# Fitting a nanobody to an archaeal dITP/XTP pyrophosphatase

The surface this nanobody covers on its target, an archaeal dITP/XTP pyrophosphatase, is built from one face of a helix, a neighbouring strand and nearby loops. It mixes small side chains with proline and tryptophan rings, and has positive charges around its edges.

Target sequence: MSHANYGKSLIFVTGNPGKAWEVALLLRPFGIGIIPKKLDLIEIQSDNLEEIVRHKAQQAAKILKQPLVVEDSGLFIRALKGFPGPFSSYVLRTIGCSGILKLMEGVHDRAAEFRAVVAFIDPQLHDPVLFHGCVSGQIALQEGARIAGFGFDPIFIPEGFTKPFSEMSTEEKNRVSHRARAFTAFAQWFLQRRTT

Starting nanobody: QVQLVESGGGLAKPGGSLRLSCVATGTGFDIWYMGWYRQAPGKDRELVAEIDDDGDTDYADSVKGRFTISRDDAKNAVYLQMSDLKSEDTAVYYCNIYAVITSSGGAPLLKYWGQGTRVTVSS

The two are predicted to dock like this:
């Protein structure tokens, strides 16, 4: 029998099971259980993750009318002036990891950063509350093995490591990732706020 | 307690078919995603197909048009119909689910794996 106590539940609006699993595992020590919900939301076009995630949170709140979180993230490559950035999901679906690596052929500056923004919204709040996380690293020369992870994880080597996120366990990735940092900040804030 | 029981693996000829089955046993959970992964000799485990609770599917490029995933929520089962099998489909196939545990406070999301079923495609 598990000794974990999930005294609070949190609706996480996402259609990405990898994202949901990372967050579920991350929040377990905080006593927060994840209830995933997939909604068909309109995502606005913006260079700004904050604008995107605020809009996503507000749409989800209108539909569900319950406290919830959403997250938006992206891979920002310095030599490509931040591309794909907020458009990471679209770029992944179209040209994928191999397409990014082709754009990076012969590029010496391989610096990159994953960024995440988490938005919490409660029907009693006027605006979403935002939490940020990022991790610096480099674009790999080739795709790594897919032991775990998702998305662009096979081509991103975080600072301080010699292997990409995709070659890390979920627990290892959660120690350093942009998503883990954003959700940890959220969890610490969430547990300290007054609730009934 | 959730347990996954896989079946349907075996030996097939190129161009042949197999149907994999996986049943989640137990009570007190709702299944969100169900899927199949595979691990070929000397390779890492990779996603083959997945299906969510609305019936939306996603497939690895290497199996599109040849494999079909389906689920039966009354039986808590997921199936993988494999057609036009190729030697590169040889692998151990693993059932995977993401489930919300409804019998527990906080309704945690948990991930479960089967023990695997071997598929061998020999020319």
């Amino acid at each position: 029998m598990s000794h974990a106590n999930y005294g609070k539940s949190l609706i996480f609006v996402t259609g990405n099971p990898g994202k949901a699993w990372e967050v579920a595992l991350l929040l377990r020590p905080f006593g927060i259980g994840i209830i995933p919900k997939k909604l068909d939301l309109i995502e606005i076009q913006s260079d700004n993750l904050e604008e995107i995630v605020r809009h996503k949170a507000q749409q989800a709140a209108k539909i569900l009318k319950q406290p919830l979180v959403v997250e938006d993230s992206g891979l920002f490559i310095r030599a490509l002036k931040g591309f794909p950035g907020p458009f990471s999901s679209y770029v992944l679906r179209t040209i994928g990891c191999s397409g990014i690596l082709k754009l990076m052929e012969g590029v010496h500056d391989r610096a990159a950063e994953f960024r995440a923004v988490v938005a919490f919204i409660d029907p009693q709040l006027h605006d979403p509350v935002l939490f940020h996380g990022c991790v610096s690293g480099q674009i790999a020369l080739q795709e790594g093995a897919r032991i775990a992870g998702f998305g662009f994880d096979p081509i991103f080597i975080p600072e301080g490591f010699t292997k990409p996120f995709s070659e890390m366990s979920t627990e290892e990735k959660n120690r350093v990732s942009h998503r883990a940092r954003a959700f940890t900040a959220f969890a610490q804030w969430f547990l300290q706020r007054r609730t009934t | 307690q959730v347990q996954l029981v896989e079946s349907g693996g075996g030996l097939a000829k190129p161009g042949g078919s197999l149907r994999l089955s996986c049943v989640a046993t137990g009570t007190g959970f709702d299944i969100w995603y169900m899927g199949w992964y595979r691990q070929a000799p000397g390779k890492d485990r990779e996603l083959v197909a997945e299906i969510d609770d609305d019936g939306d599917t996603d497939y690895a490029d290497s199996v599109k048009g040849r494999f079909t995933i389906s689920r039966d929520d009354a039986k808590n089962a997921v199936y993988l119909q494999m057609s036009d099998l190729k030697s590169e489909d040889t692998a151990v196939y693993y059932c995977n689910i993401y489930a919300v545990i409804t019998s527990s406070g906080g309704a945690p999301l948990l991930k479960y794996w089967g023990q695997g079923t071997r598929v061998t495609v020999s020319s």

Numbering runs sequentially along each chain and follows no antibody scheme. All structures and outcomes here are computed, not measured.

At the start, the binder's CDR1 loop lays Trp32 and Tyr33 against target Pro17, while Asp52 and Asp56 in CDR2 form salt bridges with target Lys38. CDR3 reaches across the helix and strand, and framework Asp44 rests on target Ala145. Each step makes substitutions in the parent sequence, meaning the best binder so far, and is compared with it.

## Step 1: Ala107Pro and Leu110Ile

How do Ala107Pro and Leu110Ile, both in CDR3, affect the bound state?

Result: The bound state is predicted to be stabilised, and this variant becomes the parent sequence.

Ala107 lies against target Ile35, whereas proline meets target Tyr6 and Arg28. Position 110 only grazes target Trp21 and Arg28 with either side chain, but the backbone of binder Leu109 gains a hydrogen bond to Arg28. Proline may help by stiffening the loop, though the two substitutions cannot be separated here.

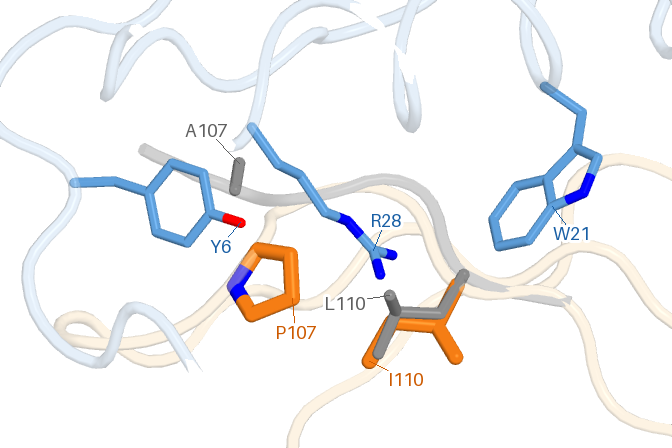
Ala107Pro and Leu110Ile near target Tyr6, Trp21 and Arg28, with old side chains in gray, new ones in orange and target residues in blue. In every panel, a dashed line is a polar contact in that particular model; the text goes by what most predictions agree on, which may be fewer bonds.

## Step 2: Ser104Pro and Ile110Tyr

Do Ser104Pro and Ile110Tyr in CDR3 weaken or strengthen binding?

Result: Neither; predicted binding is about steady, so the parent sequence stays.

Position 104 makes no lasting target contact as serine or proline. Tyr110 skims target Trp21 and loses isoleucine's faint touch on Arg28. Elsewhere, binder Trp32 gains target Gly15 while binder Asp44 leaves target Ala145.

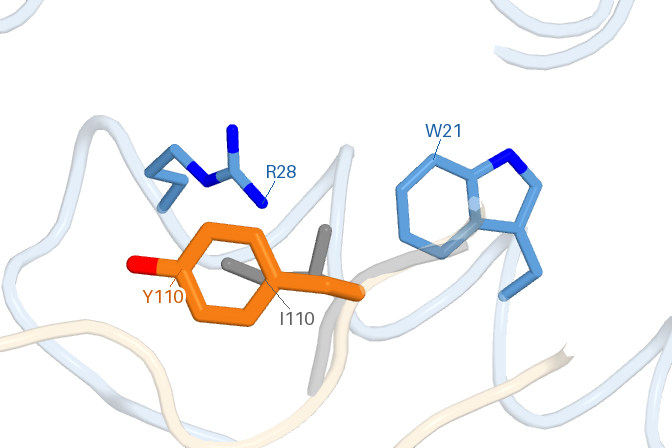
Ile110Tyr beside target Trp21 and Arg28.

## Step 3: Gly105Leu and Pro107Lys

Do Gly105Leu and Pro107Lys in CDR3 loosen the binder's hold?

Result: Yes, the predicted hold is reduced, and both are dropped.

Position 105 merely trades a brush with target Asn5 for one with Tyr6. Lys107 leaves target Tyr6 and Arg28 for Ile35, and binder Pro108 comes off the target strand at Gly33, Ile34 and Ile35. Removing a flexible glycine and a rigid proline together may reshape the loop.

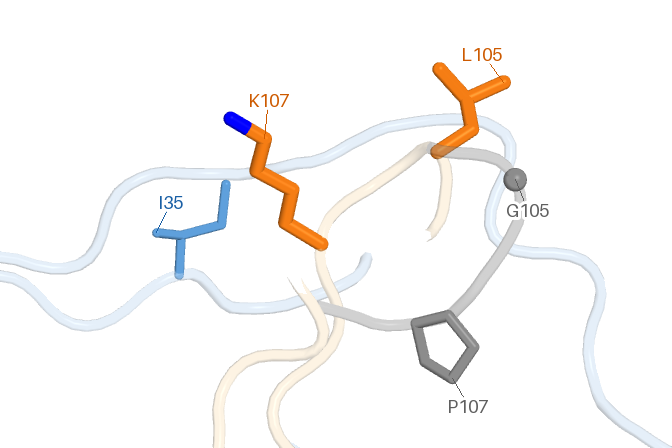
Pro107Lys and Gly105Leu, shown with target Ile35.

## Step 4: Leu109Tyr and Ile110Leu

Do Leu109Tyr and Ile110Leu in CDR3 give the target a stronger partner?

Result: No, a far weaker one by prediction. Neither is kept.

The parent's Leu109 nestles among target Ala20, Trp21, Ala24 and Pro36, while Ile110 hardly makes contact. The variant has no reliable bound structure. Since the starting design already accommodates Leu110, the likelier culprit is the large, polar-tipped tyrosine in a nonpolar hollow.

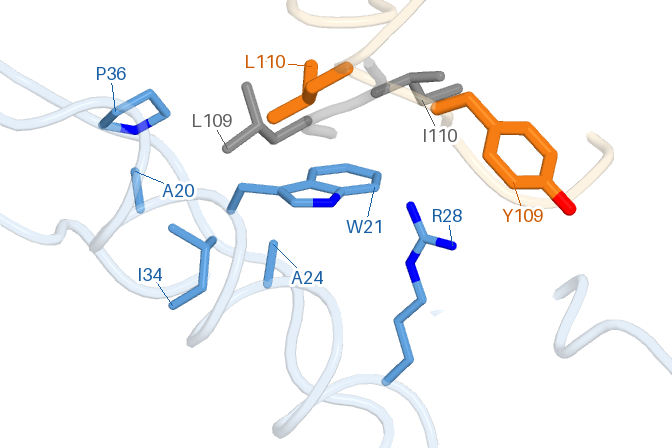
Leu109Tyr and Ile110Leu overlaid on the parent's pose, with target Ala20, Trp21, Ala24, Arg28, Ile34 and Pro36.

## Step 5: Tyr98Phe and Val100Thr

Do Tyr98Phe and Val100Thr in CDR3 make this a weaker binder?

Result: Yes, a weaker binder is predicted, and the parent sequence stands.

Phe98 keeps tyrosine's contacts with target Pro17 and Trp21, and Thr100 keeps valine's with target Pro36. However, binder Leu109 loses target Ala24, and binder Asp61 approaches the like-charged target Glu143. One substitution removes a hydroxyl and the other puts one against a nonpolar ring; either could contribute.

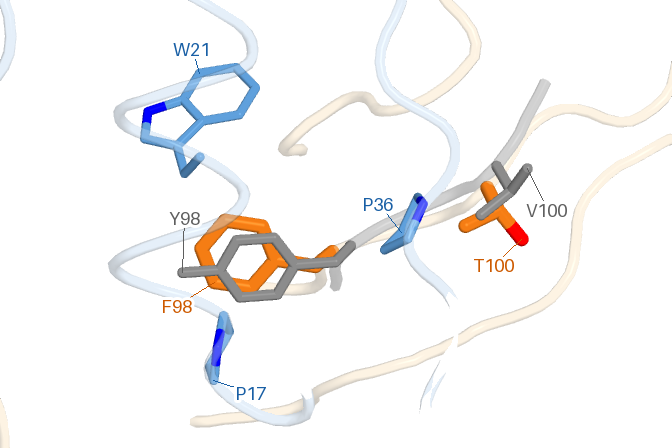
Tyr98Phe and Val100Thr against target Pro17, Trp21 and Pro36.

## Step 6: Tyr98Asp and Pro107Ile

Which way does binding move with Tyr98Asp and Pro107Ile in CDR3?

Result: Sharply downward in the prediction, so both are discarded.

Aspartate, short and charged, loses tyrosine's contact with target Pro17 and scarcely reaches Trp21. Ile107 meets target His3 instead of Tyr6 and Arg28. The binder shifts, and its Tyr33 loses a hydrogen bond to the target's Gly15 backbone. A new salt bridge from binder Glu50 to target Arg146 does not appear to compensate.

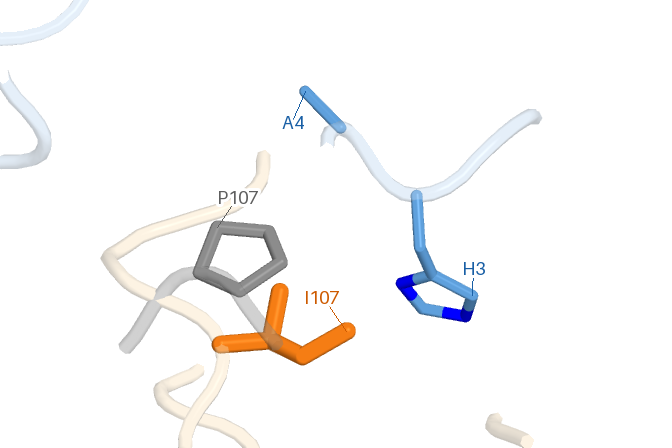
Pro107Ile near target His3 and Ala4.

## Step 7: Asp30Arg

What does Asp30Arg in CDR1 do to the bound state?

Result: The modelled bound state is essentially unaltered, and Asp30 stays.

Aspartate has no persistent target contact, and arginine only brushes target Pro36. That even a charge reversal matters so little suggests this position lies outside the working interface.

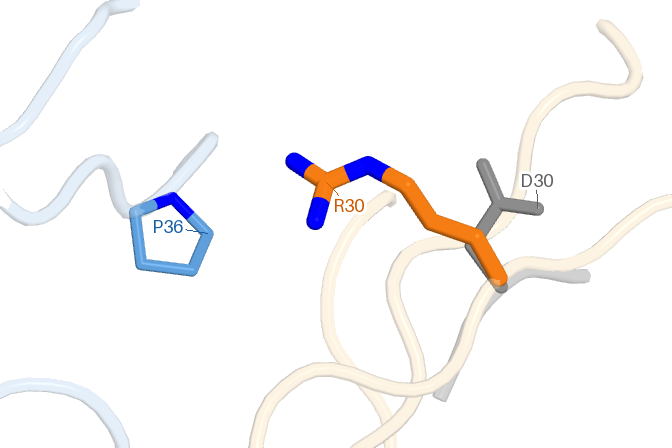
Asp30Arg near target Pro36.

## Step 8: Pro108Ala and Lys111Met

Is binding weakened or strengthened by Pro108Ala and Lys111Met in CDR3?

Result: Strengthened, according to the prediction. Both enter the parent sequence.

Alanine gives up most of proline's contact with target Gly33, Ile34 and Ile35, but its neighbours settle in. Binder Pro107 moves from target Arg28 to Ile35, and its backbone hydrogen-bonds to target Ser9. Binder Leu109 loses target Trp21 and its bond to Arg28, but gains a backbone-to-backbone hydrogen bond with Ile34.

Met111, like lysine, rests on target Trp21, but brings no charge to the ring. Better strand pairing and this nonpolar contact may both help.

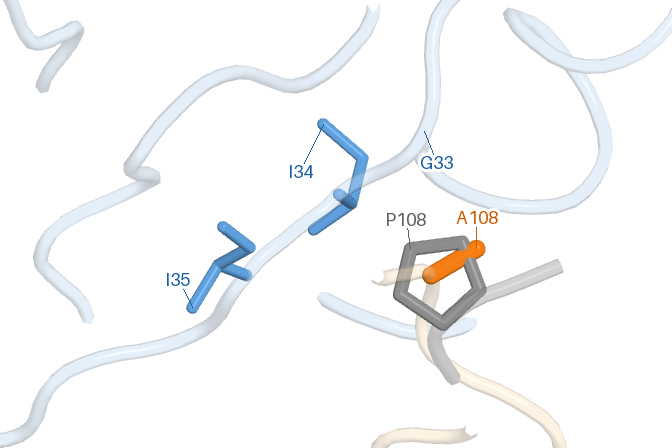
Pro108Ala alongside target Gly33, Ile34 and Ile35.

## Step 9: Val100Gly

Does Val100Gly in CDR3 reduce the binder's grip?

Result: Yes, the predicted grip is greatly reduced, so valine remains.

Valine sits against target Pro36, and with glycine no dependable pose emerges. This lone substitution shows how much the model relies on a modest side chain, which probably both covers the proline and steadies CDR3.

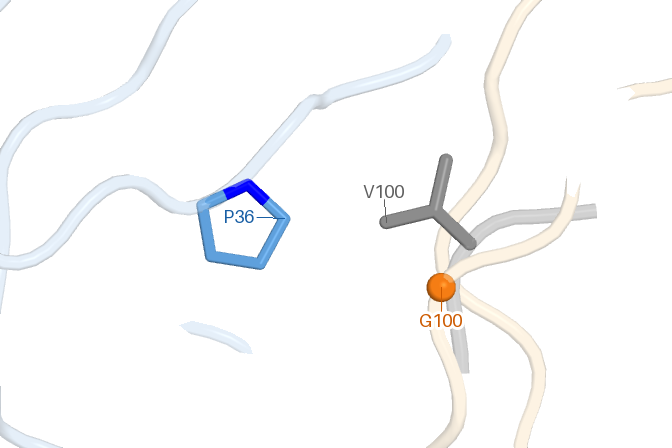
Val100Gly beside target Pro36.

## Step 10: Leu109Phe

Does Leu109Phe in CDR3 offer the target a stronger partner than the parent sequence?

Result: No, it is predicted to be weaker and is set aside.

Phenylalanine still touches target Ala20, Ala24 and Pro36 and adds Trp21, but loses both the packing and the backbone hydrogen bond with Ile34. Binder Val100 also leaves target Pro36, and binder Pro107 loses its bond to target Ser9. The ring seems too bulky, prising the loop off the strand.

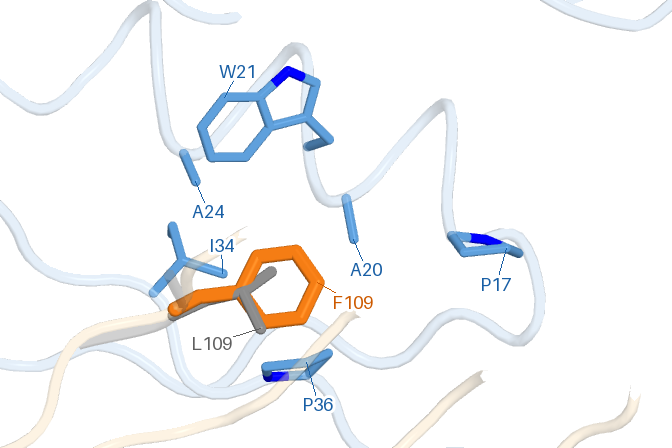
Leu109Phe among target Pro17, Ala20, Trp21, Ala24, Ile34 and Pro36.

## Step 11: Trp32Asn and Pro107Glu

Is the binder weaker with Trp32Asn in CDR1 and Pro107Glu in CDR3?

Result: Yes, much weaker by prediction. Neither carries forward.

Tryptophan spans target Thr14, Pro17, Ala20 and Pro36, whereas asparagine just grazes Pro36. The binder shifts, and its Tyr33 loses the bond to target Gly15. Glu107 preserves proline's contacts with target Ser9 and Ile35, so suspicion falls mainly on the missing tryptophan, though it is not tested alone.

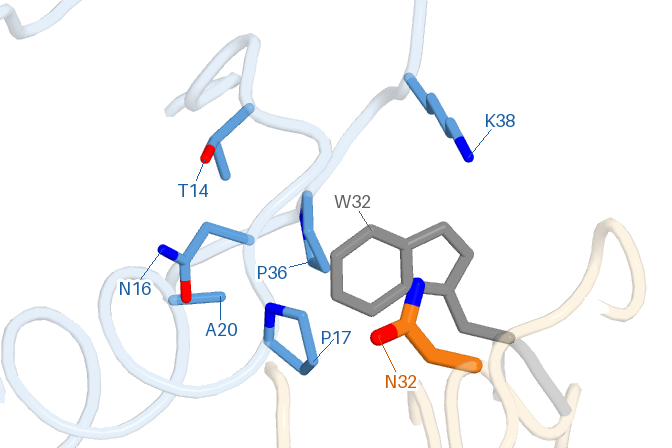
Trp32Asn with target Thr14, Asn16, Pro17, Ala20, Pro36 and Lys38.

## Step 12: Pro107Ala and Met111Lys

In which direction do Pro107Ala and Met111Lys, both returns to starting CDR3 residues, move binding?

Result: Predicted binding moves downward, and the parent keeps Pro107 and Met111.

Ala107 retains the backbone bond to target Ser9 and the contact with Ile35, and Lys111 still lies on target Trp21. The contacts therefore do not explain the decline. Loop stiffness, an uncharged side chain at 111, or both may matter.

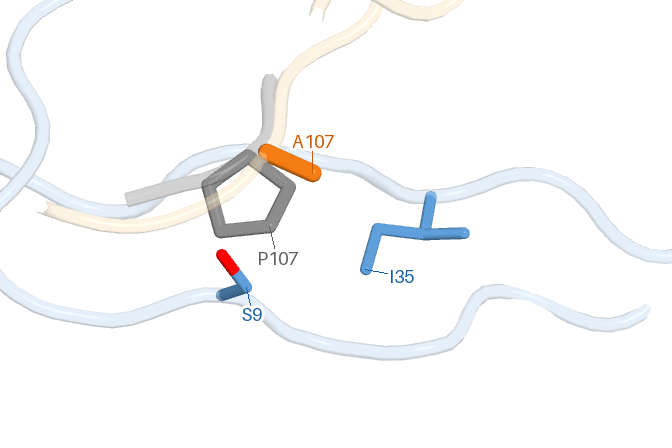
Pro107Ala next to target Ser9 and Ile35.

## Step 13: Tyr98Ser and Gly105Ser

How does the bound state respond to Tyr98Ser and Gly105Ser in CDR3?

Result: It is predicted to be strongly destabilised, and the parent sequence is unchanged.

Ser98 has no stable target contact, leaving behind tyrosine's partners Pro17 and Trp21. Ser105 settles on target Tyr6, where glycine only skims target Lys8 and Ser9. As in step 6, losing the ring at 98 is a plausible cause, though it again has company.

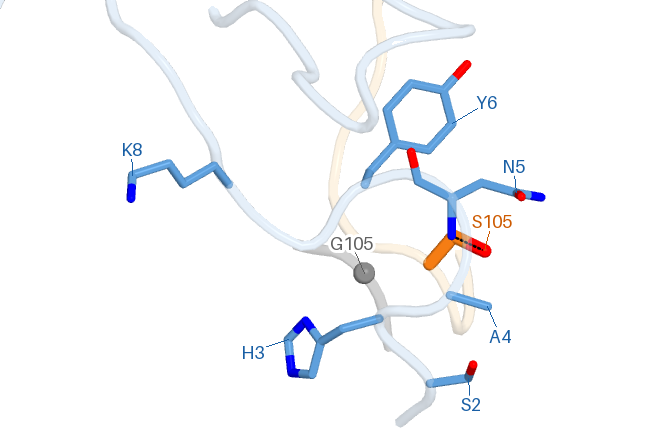
Gly105Ser near the target's N-terminal residues, including Asn5, Tyr6 and Lys8.

## Step 14: Pro107His and Leu109Trp

Do Pro107His and Leu109Trp in CDR3 strengthen binding or weaken it?

Result: They weaken predicted binding severely and are not retained.

In the parent, these positions hold the loop against target Ser9, Ile34 and Ile35. The variant cannot be placed on the target with confidence. Tryptophan probably overfills the space leucine occupies, in line with phenylalanine and tyrosine, but histidine may add to the problem.

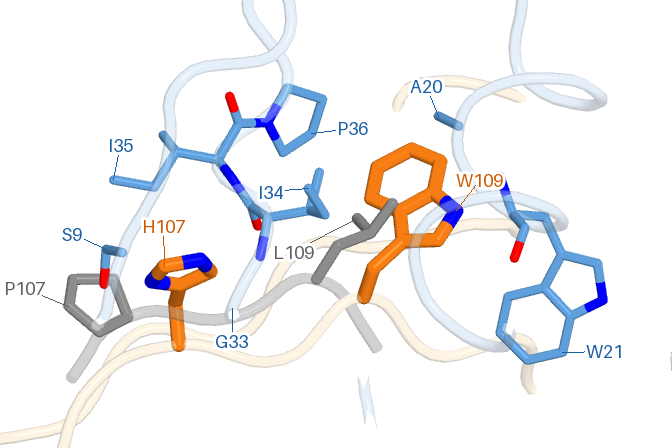
Leu109Trp and Pro107His with target Ser9, Ala20, Trp21 and the stretch from Gly33 to Pro36.

## Step 15: Tyr33Thr and Tyr98Asp

Is the hold reduced by Tyr33Thr in CDR1 and Tyr98Asp in CDR3?

Result: Yes, the computed hold drops steeply, so both tyrosines stay.

Thr33 still touches target Pro17 but lacks tyrosine's hydrogen bond to the Gly15 backbone. Asp98 loses Pro17 and keeps only a trace of contact with target Trp21. The pose shifts, and binder Asp54 gains a salt bridge to target Lys38. Again, an added charge pair seems a poor exchange for aromatic packing.

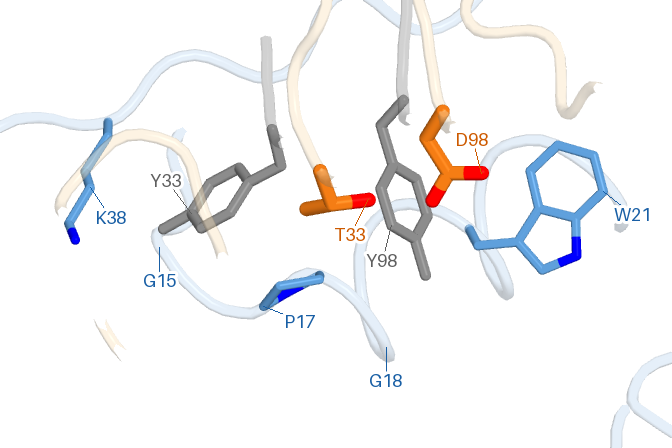
Tyr33Thr and Tyr98Asp near target Gly15, Pro17, Gly18, Trp21 and Lys38.

## Step 16: Ile110Tyr

Does Ile110Tyr alone give the target a stronger partner?

Result: Yes, a stronger partner is predicted, and it becomes the parent sequence.

Where isoleucine in this CDR3 position only brushes target Trp21 and Arg28, tyrosine lies against Arg28, whose flat, charged group suits an aromatic ring. Binder Leu109 regains its backbone bond to Arg28, while binder Pro107 and Ala108 close onto target Ser9 and Gly33, respectively.

Step 2 shows no gain from the same tyrosine, but that variant includes Ser104Pro and lacks Ala108 and Met111. The benefit apparently depends on the surrounding loop.

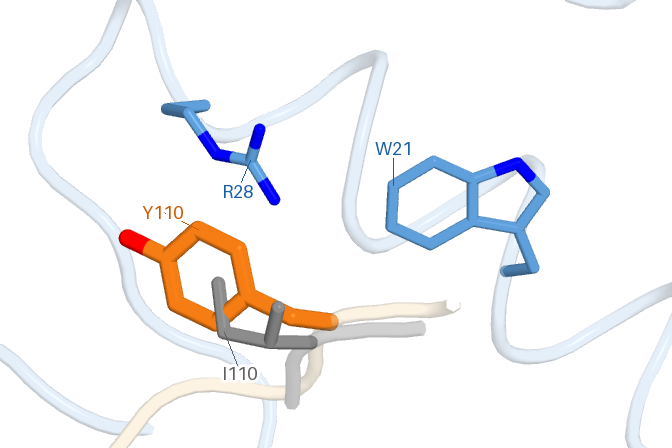
Ile110Tyr with target Trp21 and Arg28.

## Step 17: Tyr98Trp and Leu109Ala

Do Tyr98Trp and Leu109Ala in CDR3 leave a weaker binder?

Result: Yes, a far weaker one is expected, and both are rejected.

No trustworthy complex is predicted. Alanine probably underfills leucine's place among target Ala20, Ala24, Ile34 and Pro36, while tryptophan may crowd tyrosine's place against target Pro17 and Trp21. Either could be responsible.

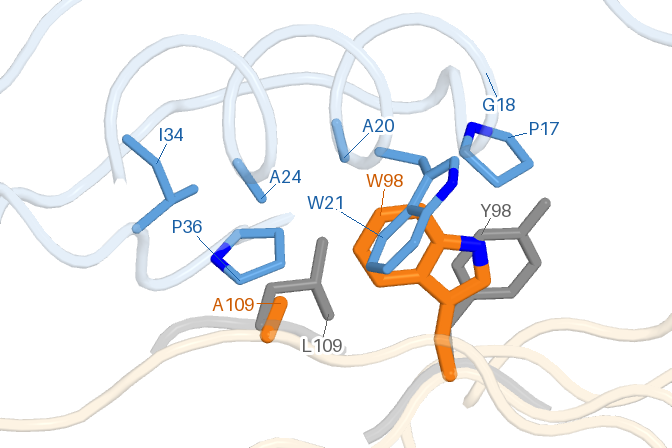
Leu109Ala and Tyr98Trp with target Pro17, Ala20, Trp21, Ala24, Ile34 and Pro36.

## Step 18: Trp32Val and Tyr33Asn

Where does binding go with Trp32Val and Tyr33Asn in CDR1?

Result: Far downward in the model, so the parent sequence stands.

The bound arrangement becomes too uncertain to read. Both replacements are much smaller than the originals, and probably cannot cover the target surface around Pro17 and Pro36 or reach the Gly15 backbone.

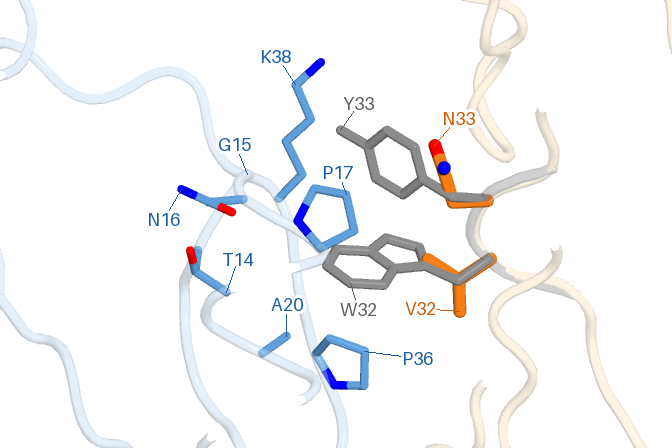
Trp32Val and Tyr33Asn overlaid on the parent's pose, with target Thr14, Gly15, Pro17, Ala20, Pro36 and Lys38.

## The best design and what this target wants

The best design comes from step 16. It differs from the start by Ala107Pro, Pro108Ala, Leu110Tyr and Lys111Met, all in CDR3. It has a confidently modelled interface and is predicted to bind far better than the starting nanobody.

Final sequence: QVQLVESGGGLAKPGGSLRLSCVATGTGFDIWYMGWYRQAPGKDRELVAEIDDDGDTDYADSVKGRFTISRDDAKNAVYLQMSDLKSEDTAVYYCNIYAVITSSGGPALYMYWGQGTRVTVSS

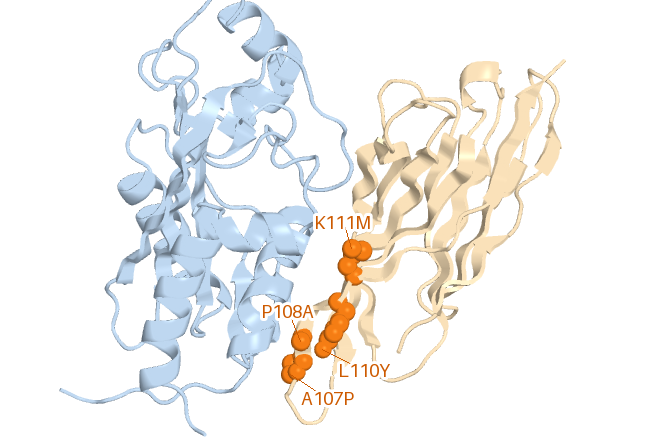
The whole final complex, with the target in pale blue, the binder in pale orange and side chains that differ from the start as orange spheres.

The predictions favor aromatic cover around target Pro17: binder Trp32 reaching across to Pro36, Tyr33 bonding to the Gly15 backbone, and Tyr98 bridging to Trp21. They also favor medium-sized nonpolar side chains, with binder Val100 on target Pro36 and Leu109 between the helix and strand. Binder Asp52 and Asp56 pair with target Lys38, and binder Asp44 bonds to the target's Arg146 backbone, though none of these three is varied.

Along CDR3, the preferred combination is Pro107 and a small Ala108, with the loop backbone bonded to target Ser9 and Ile34, followed by Tyr110 on target Arg28 and an uncharged Met111 on target Trp21. The predictions argue against aromatic rings at binder position 109, glycine at 100, and small or charged replacements for the rings at 32, 33 and 98, even when a new salt bridge appears elsewhere.